The starting design is a 121-residue nanobody modelled against thioredoxin from Mammaliicoccus. Its CDR loops and one face of its framework rest on a patch formed by target helices and an adjoining loop. All structures and binding effects described here are predictions, and none has been measured.

Target sequence: MKIIDSFDKLNEKIDAHAFTLIYVSSENCSVCKADHPIVQKMTEDYQIPAYEIVADQVPEAVGQLNLFTSPVVLLYYNQKEVHRQARIIDFDELQYRIEQITNL

Starting nanobody, numbered sequentially along the chain: QWQLVESGGGLVQAGGSLRLSCTASGFTTPIYPMGWYRQTAGNEREWVALITRRGTTFYADSVKGRFTISRDNAKNTVYLQMNSLKPEDTAVYYCTATAWDSDIGEPAVYWGQGTPVTVSS

Modelled complex:
């Protein structure tokens, strides 16, 4: 996943696509490192534009999107947040929500 | 004290099969996904497979179609059936589990000690 280093760039990516996944990690987060390849594999399989922010490096995103824990997975559809999970990612639920949106 | 105990590694000829097992014990909270990573000398650990609490499976492209991950919830055990083994599958295989860690109040990833697999050509 491509790392985005500002809130403005993050919004540009969300605006550029009908469907976007945002993966939020932090420095020194072992669960974030373990979940990263699974999230990346899911986005590749479903061909979803996906971007990562490292919360420590993008404090404006933390404040604006309430990203005070990690990992976080966000799904945006038509520039609106439609799904969020934090801390322990339920990949069954994530897969179900991605399929709902992509199989419209 | 929690434990993840791997077994089933060994030496096998190319084209052969092995079945790895990993048994989890001593966890006081639910175990969410369990999975397998592998590591070759001089490289970072590479994700291989994951199985969710409900049994949904995910595989790295390099093993898809050859490896099957499964889970026996009654035994808290995850398996990796490795078929059609290639020399490039030679690695130390690590079991993982993600669970809530009540001592630190945060989720954590737990790692087994690893079980070596060697595939000879």
């Amino acid at each position: 996943m491509k790392i985005i280093d500002s809130f403005d760039k993050l919004n540009e990516k969300i605006d550029a696509h009908a469907f976007t996944l945002i993966y939020v990690s932090s420095e020194n987060c072992s669960v974030c490192k373990a979940d990263h390849p699974i999230v990346q594999k899911m986005t590749e399989d479903y061909q979803i534009p996906a971007y990562e922010i490292v919360a420590d490096q993008v404090p404006e995103a933390v404040g604006q999107l309430n990203l005070f824990t990690s990992p976080v997975v966000l799904l945006y559809y038509n520039q609106k947040e439609v799904h969020r999970q934090a801390r322990i990612i339920d990949f069954d639920e994530l897969q179900y929500r991605i399929e709902q949106i992509t199989n419209l | 004290q929690w434990q993840l105990v791997e077994s089933g590694g060994g030496l096998v000829q190319a084209g052969g099969s092995l079945r790895l097992s990993c048994t989890a014990s001593g966890f006081t909270t639910p175990i969410y996904p369990m999975g397998w990573y592998r590591q070759t000398a001089g490289n970072e650990r590479e994700w291989v497979a994951l199985i969710t609490r409900r049994g949904t499976t995910f595989y790295a492209d390099s093993v898809k179609g050859r490896f099957t991950i499964s889970r026996d919830n009654a035994k808290n055990t995850v398996y990796l059936q490795m078929n059609s083994l290639k020399p490039e599958d030679t690695a130390v295989y690590y079991c993982t589990a993600t669970a809530w860690d009540s001592d630190i109040g945060e989720p954590a990833v737990y790692w087994g000690q690893g079980t070596p697999v060697t595939v000879s050509s």

In CDR2, Thr52 and Thr56 hydrogen-bond to target Asp92, with Arg54 lying against the same residue. Binder Leu50 touches target Ile38, and Phe58 covers target Ile38, Met42 and Phe91. In CDR3, Trp100 and Pro107 sit on target Arg87 and Ile88, while Val109 meets target Val31 and Ala34. Tyr32 of CDR1 also reaches Ile88. From the framework, Tyr37 hydrogen-bonds to the backbone of target Ala34, Trp47 lies across target Pro37, Ile38 and Lys41, and Asp61 forms a salt bridge with that lysine, close to the like charge of target Glu44. Each step is compared with the parent, meaning the best design up to that point.

Step 1 introduces F58Y and P107L, and predicted binding is much weaker. The variant has no reliable pose, so its contacts are unknown. A hydroxyl may be unwelcome among target Ile38, Met42 and Phe91, or CDR3 may need proline's rigidity beside target Arg87 and Ile88. The starting design remains the parent.

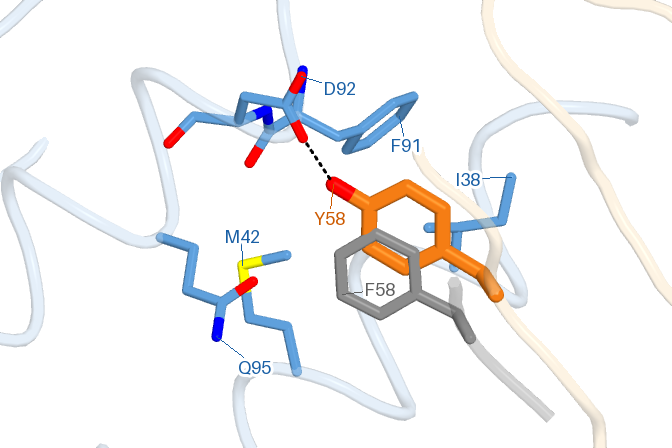
F58Y, with the old side chain in gray, the new one in orange, and target Ile38, Met42, Phe91, Asp92 and Gln95 in blue. These views use one predicted model apiece and draw its polar contacts as dashes; some don't hold up in repeat predictions, and the text doesn't count them.

Step 2 combines T56K with V109M, and predicted affinity falls sharply, with no dependable placement on the target. Lysine removes the hydroxyl that bonds to target Asp92, and methionine puts a longer chain where valine fits against target Val31 and Ala34. Either could be responsible, and neither is kept.

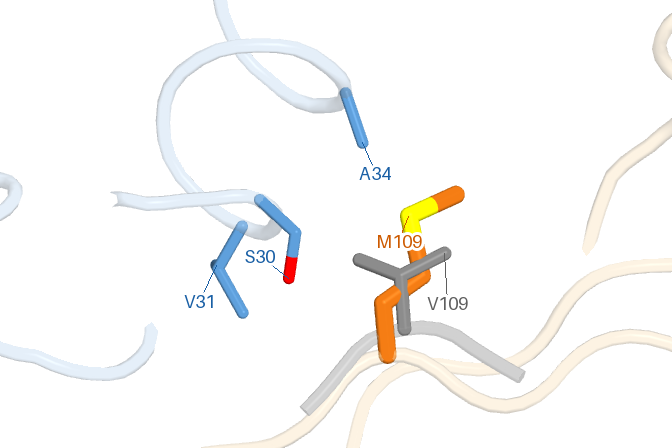
V109M beside target Ser30, Val31 and Ala34.

In step 3, W100Y and A108V together are predicted to boost binding. Tyr100 keeps tryptophan's contacts with target Arg87 and Ile88, and Val108, like the alanine before it, only grazes target Val31. The gains appear nearby: binder Thr98 now meets Ile88, and the backbone of binder Gly105 hydrogen-bonds to Arg87. CDR3 may be settling more closely onto the target loop, although the effect cannot be assigned to one substitution. This variant becomes the parent.

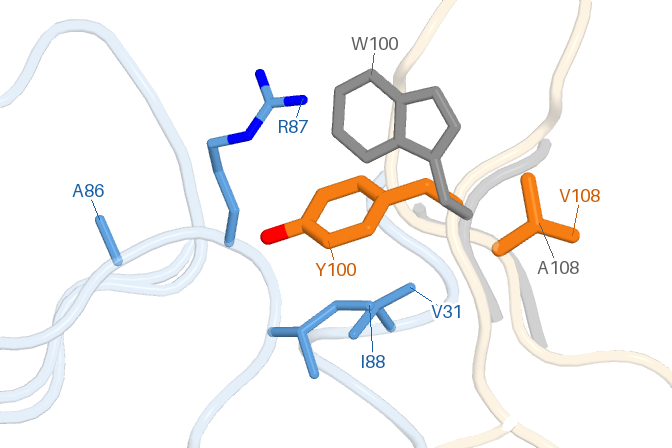
W100Y and A108V with target Val31, Ala86, Arg87 and Ile88.

Step 4 makes F58L and A99G, and the design ranks lower. Where Phe58 rests on target Met42 and Phe91, the smaller leucine only brushes target Ile38, Met42 and Asp45. Binder position 99 stays at the margin of target Ile88. Binder Pro33 gains contact with Phe91 and Arg54 gains a backbone hydrogen bond to target Asp92, but binder Tyr32 and Thr98 lose Ile88, and Tyr100 loses target Arg87. Glycine's flexibility may loosen CDR3. The parent is retained.

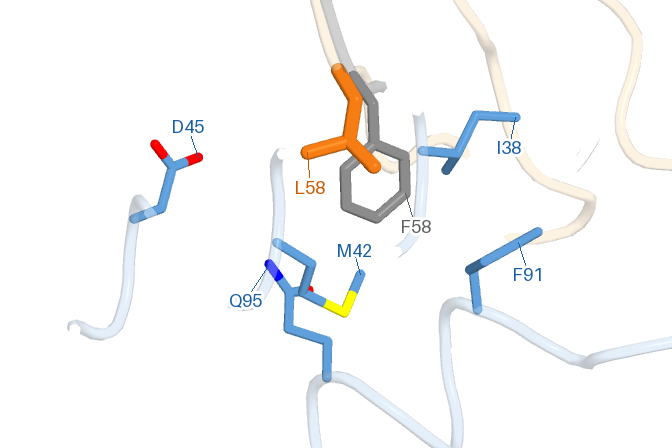
F58L among target Ile38, Met42, Asp45, Phe91 and Gln95.

With R54Y and T98D in step 5, predicted affinity decreases greatly, and no clear binding mode emerges. In the parent, Arg54 forms salt bridges with target Asp90 and Asp92, which tyrosine cannot do. Aspartate replaces a threonine lying on target Ile88 and plausibly brings negative charge too near target Asp35. Both substitutions are dropped.

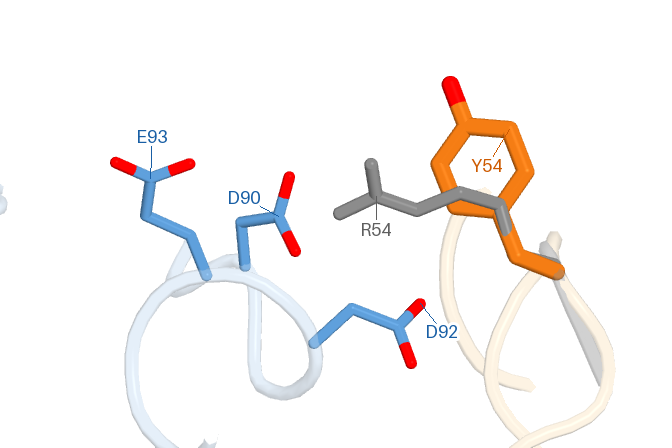
R54Y near target Asp90, Asp92 and Glu93.

Step 6 pairs F58L with T98R, and predicted affinity rises. Binder position 98 trades threonine's contact with target Ile88 for a salt bridge to target Asp35. Leu58 keeps target Met42 but not Phe91, which binder Pro33 now touches, and binder Tyr32 leaves Ile88. Because F58L also appears in the lower-ranked step 4, the new charge pair is the likelier source of the gain, though T98R is not tested alone. Both substitutions pass into the new parent.

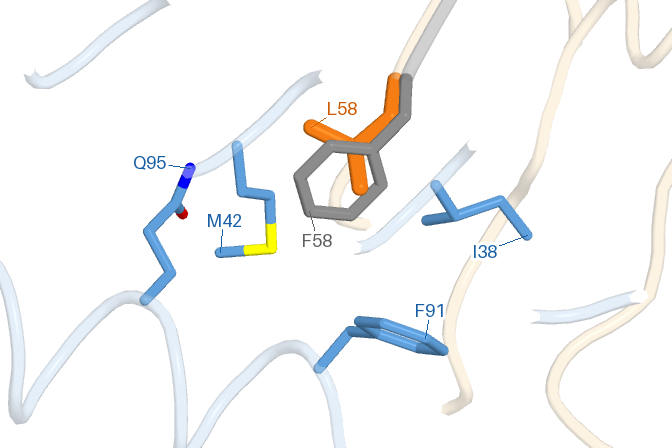
F58L with target Ile38, Met42, Phe91 and Gln95.

Step 7, R98M with Y100I, is predicted to diminish binding substantially. Methionine makes nonpolar contact with target Val31 and Ile88 but cannot pair with target Asp35, and Ile100 holds Ile88 while giving up target Arg87. Binder Tyr32 returns to Ile88 as Pro33 leaves target Phe91. The added hydrophobic contact apparently does not compensate for losing both the salt bridge and the aromatic ring, and the parent stands.

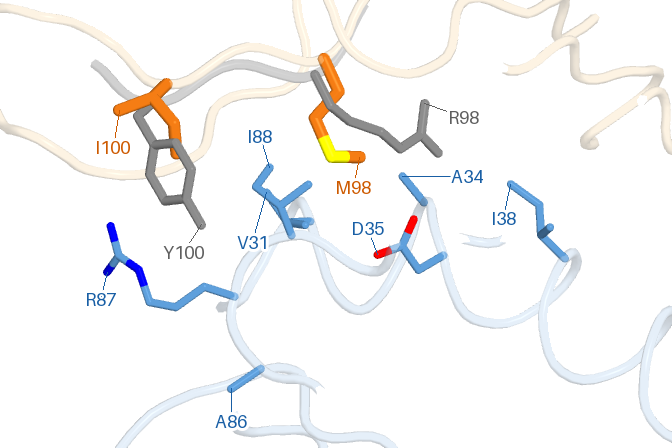
R98M and Y100I amid target residues including Val31, Asp35, Arg87 and Ile88.

Step 8 brings in R54K and E106L, and predicted binding is essentially unchanged. Lys54 still lies against target Asp92, though without the backbone hydrogen bond made by Arg54. Binder Glu106 forms a salt bridge with target Arg87 in the parent, whereas leucine finds no lasting contact. These polar interactions seem dispensable, perhaps because water competes for them, unless the two changes offset each other. Neither is carried forward.

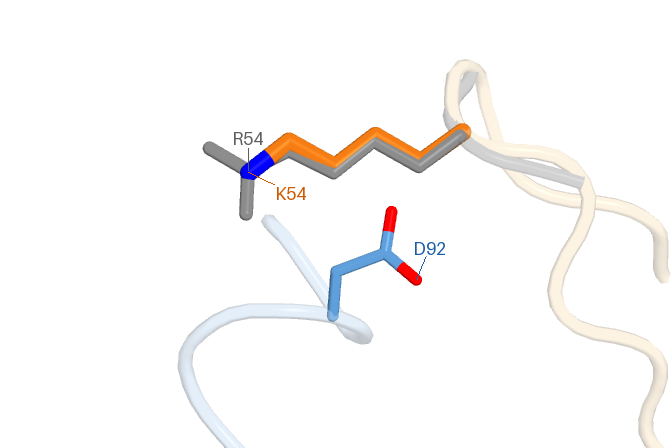
R54K next to target Asp92.

In step 9, R98H and P107I give a design that ranks far lower and cannot be placed with confidence. Histidine is shorter than arginine and mostly neutral, making it a poor partner for target Asp35. Isoleucine removes the proline ring that sits against target Val31, Arg87 and Ile88. Both losses may contribute, and the parent is kept.

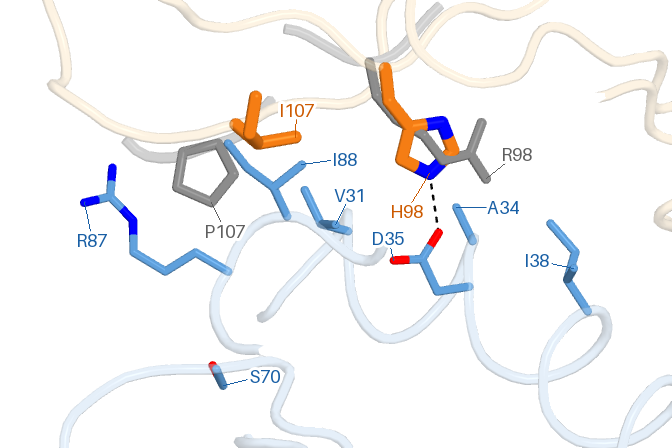
R98H and P107I with target residues including Val31, Asp35, Arg87 and Ile88.

Step 10 introduces T52Y and A99V, and predicted affinity falls steeply, leaving no trustworthy pose. Thr52 hydrogen-bonds to target Asp92 at close range, a geometry that tyrosine's distant hydroxyl is unlikely to reproduce. Ala99 scarcely reaches target Ile88, so any effect of valine may act through the shape of CDR3. The pair is discarded.

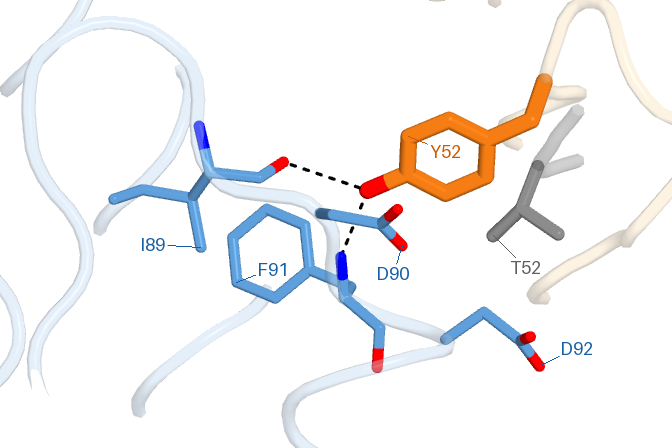
T52Y beside target Ile89, Asp90, Phe91 and Asp92.

After P33R and A99G in step 11, predicted binding is much weaker. Binder Arg33 keeps proline's contact with target Phe91 and adds a salt bridge to target Asp35 and a hydrogen bond to the backbone of target Ile89, while binder Tyr32 regains target Ile88. However, Gly99 loses alanine's faint touch on Ile88, binder Leu50 parts from Phe91, and Tyr100 parts from target Arg87. A second arginine at Asp35 may crowd binder Arg98, and glycine may relax CDR3, since Tyr100 loses the same contact in step 4. The parent is unchanged.

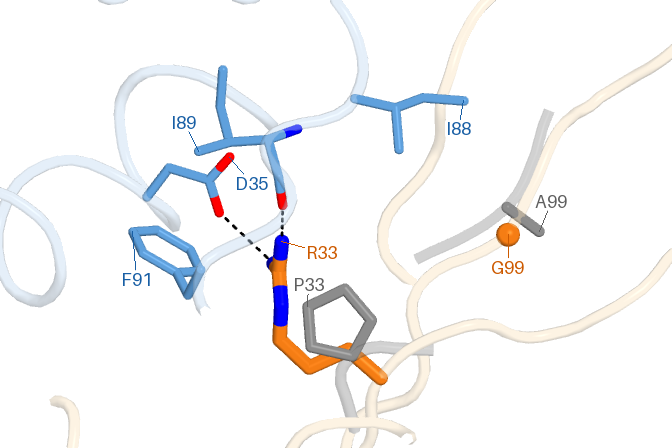
P33R and A99G with target Asp35, Ile88, Ile89 and Phe91.

Step 12 combines T52R and R98F, and predicted affinity decreases sharply. No reliable complex is available to inspect, but the substitutions remove both the hydroxyl bonded to target Asp92 and the charge paired with target Asp35. Arginine could in principle complement Asp92, yet it may be too long for the space that threonine occupies. Neither change is adopted.

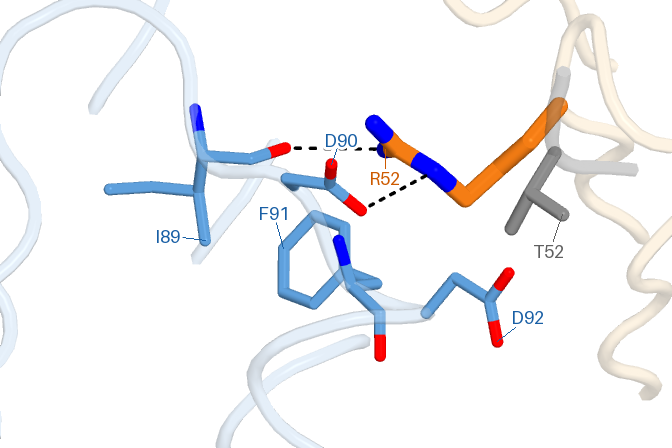
T52R near target Ile89, Asp90, Phe91 and Asp92.

Step 13 applies R98T and Y100W, restoring two starting residues, and the design ranks far lower. Thr98 makes no persistent target contact in place of the Asp35 salt bridge, and Trp100 touches target Ile88 but not Arg87. As in step 7, binder Tyr32 recovers Ile88 and Pro33 loses target Phe91. The result supports the value of Arg98 and Tyr100 as a pair, and the parent keeps both.

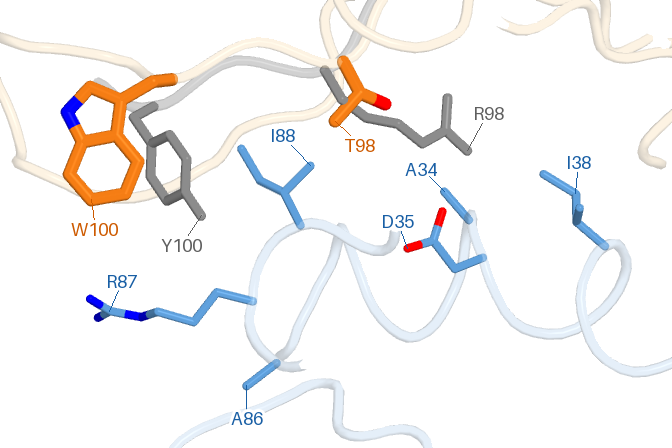
R98T and Y100W among target residues including Asp35, Arg87 and Ile88.

In step 14, P33R and Y100W are predicted to diminish binding. Binder Arg33 again engages target Asp35, Phe91 and the Ile89 backbone, and Trp100 preserves tyrosine's contacts with target Arg87 and Ile88. Binder Tyr32 gains Ile88, while Leu50 again loses Phe91. That loss is common to both Arg33 variants, suggesting that the new polar bonds come at the expense of neighbouring hydrophobic packing. The parent remains in place.

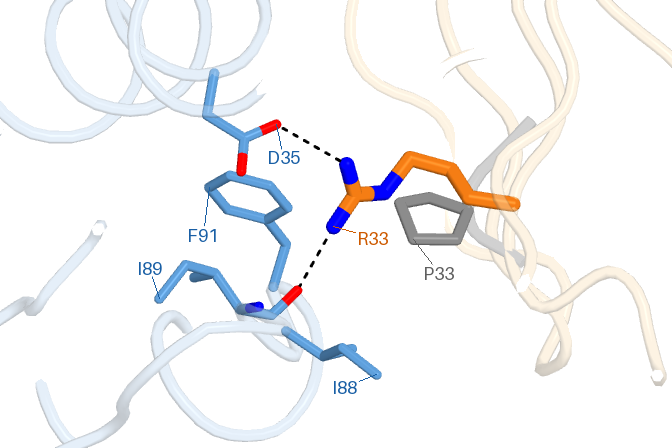
P33R with target Asp35, Ile88, Ile89 and Phe91.

Step 15 makes R98N and P107L, and predicted binding is far weaker, with the pose left uncertain. Asparagine has neither the reach nor the charge that arginine offers target Asp35. The proline against target Val31, Arg87 and Ile88 is also replaced, as in steps 1 and 9, but its share of the loss cannot be separated. Both substitutions are set aside.

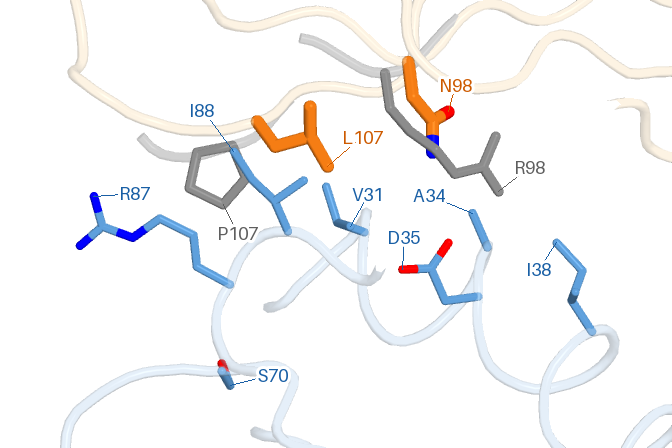
R98N and P107L near target residues including Val31, Asp35, Arg87 and Ile88.

With R98F and V109N in step 16, predicted affinity falls by a wide margin, and the nanobody has no well-defined position. Phenylalanine cannot form the salt bridge with target Asp35, and asparagine puts a polar amide where valine meets the nonpolar target Val31 and Ala34. Each is a plausible chemical mismatch, and the parent is retained.

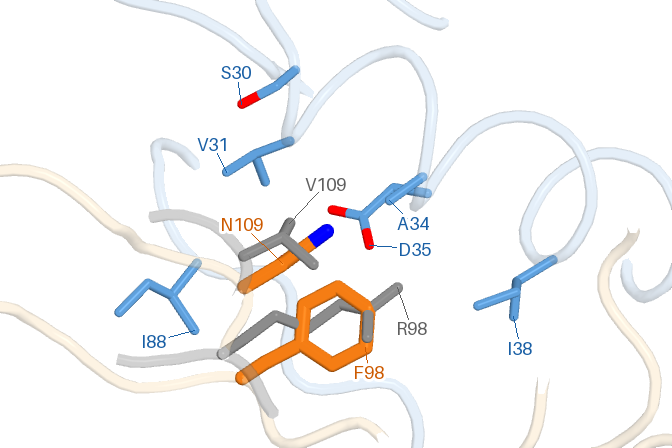
R98F and V109N with target residues including Val31, Ala34, Asp35 and Ile88.

Step 17 introduces T56Y and I104S, and predicted affinity increases. Tyr56 gives up threonine's hydrogen bond to target Asp92 and lies instead on target Met42 and Gln95, while neighbouring binder Leu58 gains contact with target Ile38 and Lys41. Neither isoleucine nor serine at binder position 104 touches the target consistently. Broader coverage of the helices by CDR2 is therefore the more direct explanation, although an indirect effect of Ser104 cannot be excluded. Both substitutions are kept.

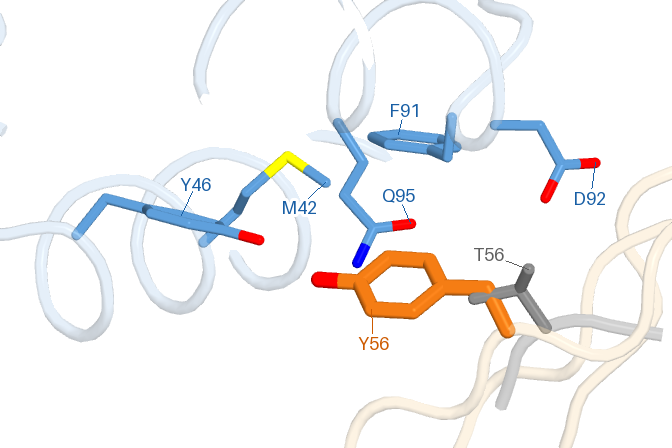
T56Y among target Met42, Tyr46, Phe91, Asp92 and Gln95.

The design from step 17 is the best overall. It carries T56Y, F58L, T98R, W100Y, I104S and A108V, ranks far higher than the starting design, and has a confidently predicted interface.

Final sequence: QWQLVESGGGLVQAGGSLRLSCTASGFTTPIYPMGWYRQTAGNEREWVALITRRGYTLYADSVKGRFTISRDNAKNTVYLQMNSLKPEDTAVYYCTARAYDSDSGEPVVYWGQGTPVTVSS

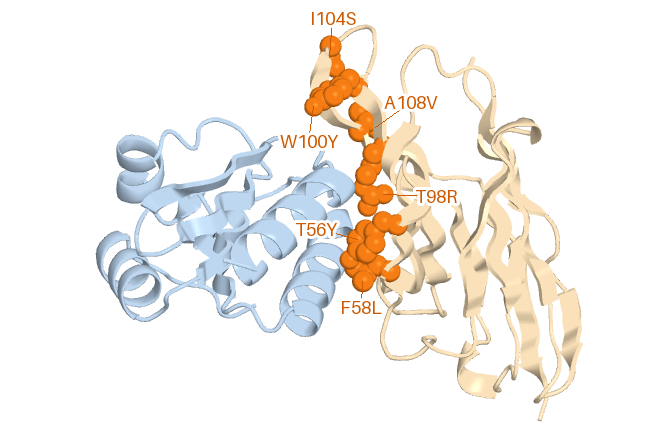
The whole final complex, with the target in pale blue, the binder in pale orange, and side chains that differ from the start as orange spheres.

For this target, the predictions favor a binder that covers the hydrophobic surface while meeting its acidic residues with well-placed partners. In CDR3, this means a long cationic side chain, Arg98, for target Asp35, and a small nonpolar one, Val109, for target Val31 and Ala34. Target Arg87 and Ile88 are served by the rings of Tyr100 and Pro107, with hydrogen bonds from Tyr100 to the Ile88 backbone and from the Gly105 backbone to Arg87. In CDR2, compact Thr52 supplies a hydroxyl to target Asp92, and aromatic Tyr56 spans target Met42 and Gln95. Binder Pro33, Trp47, Leu50 and Leu58 provide nonpolar cover around target Ile38, Met42 and Phe91. The framework adds polar contacts that no step varies: Tyr37 to target Ala34, Glu44 to target Lys33, and Asp61 to target Lys41.

The predictions disfavor neutral or acidic residues at binder position 98, bulky ones at 52, arginine at 33, and replacement of Ala99, Pro107 or Val109. Because substitutions always come in pairs, these preferences are inferences, best supported where the same pattern recurs with different partners. Extra salt bridges are not favored for their own sake, especially where they disturb the packing around target Phe91.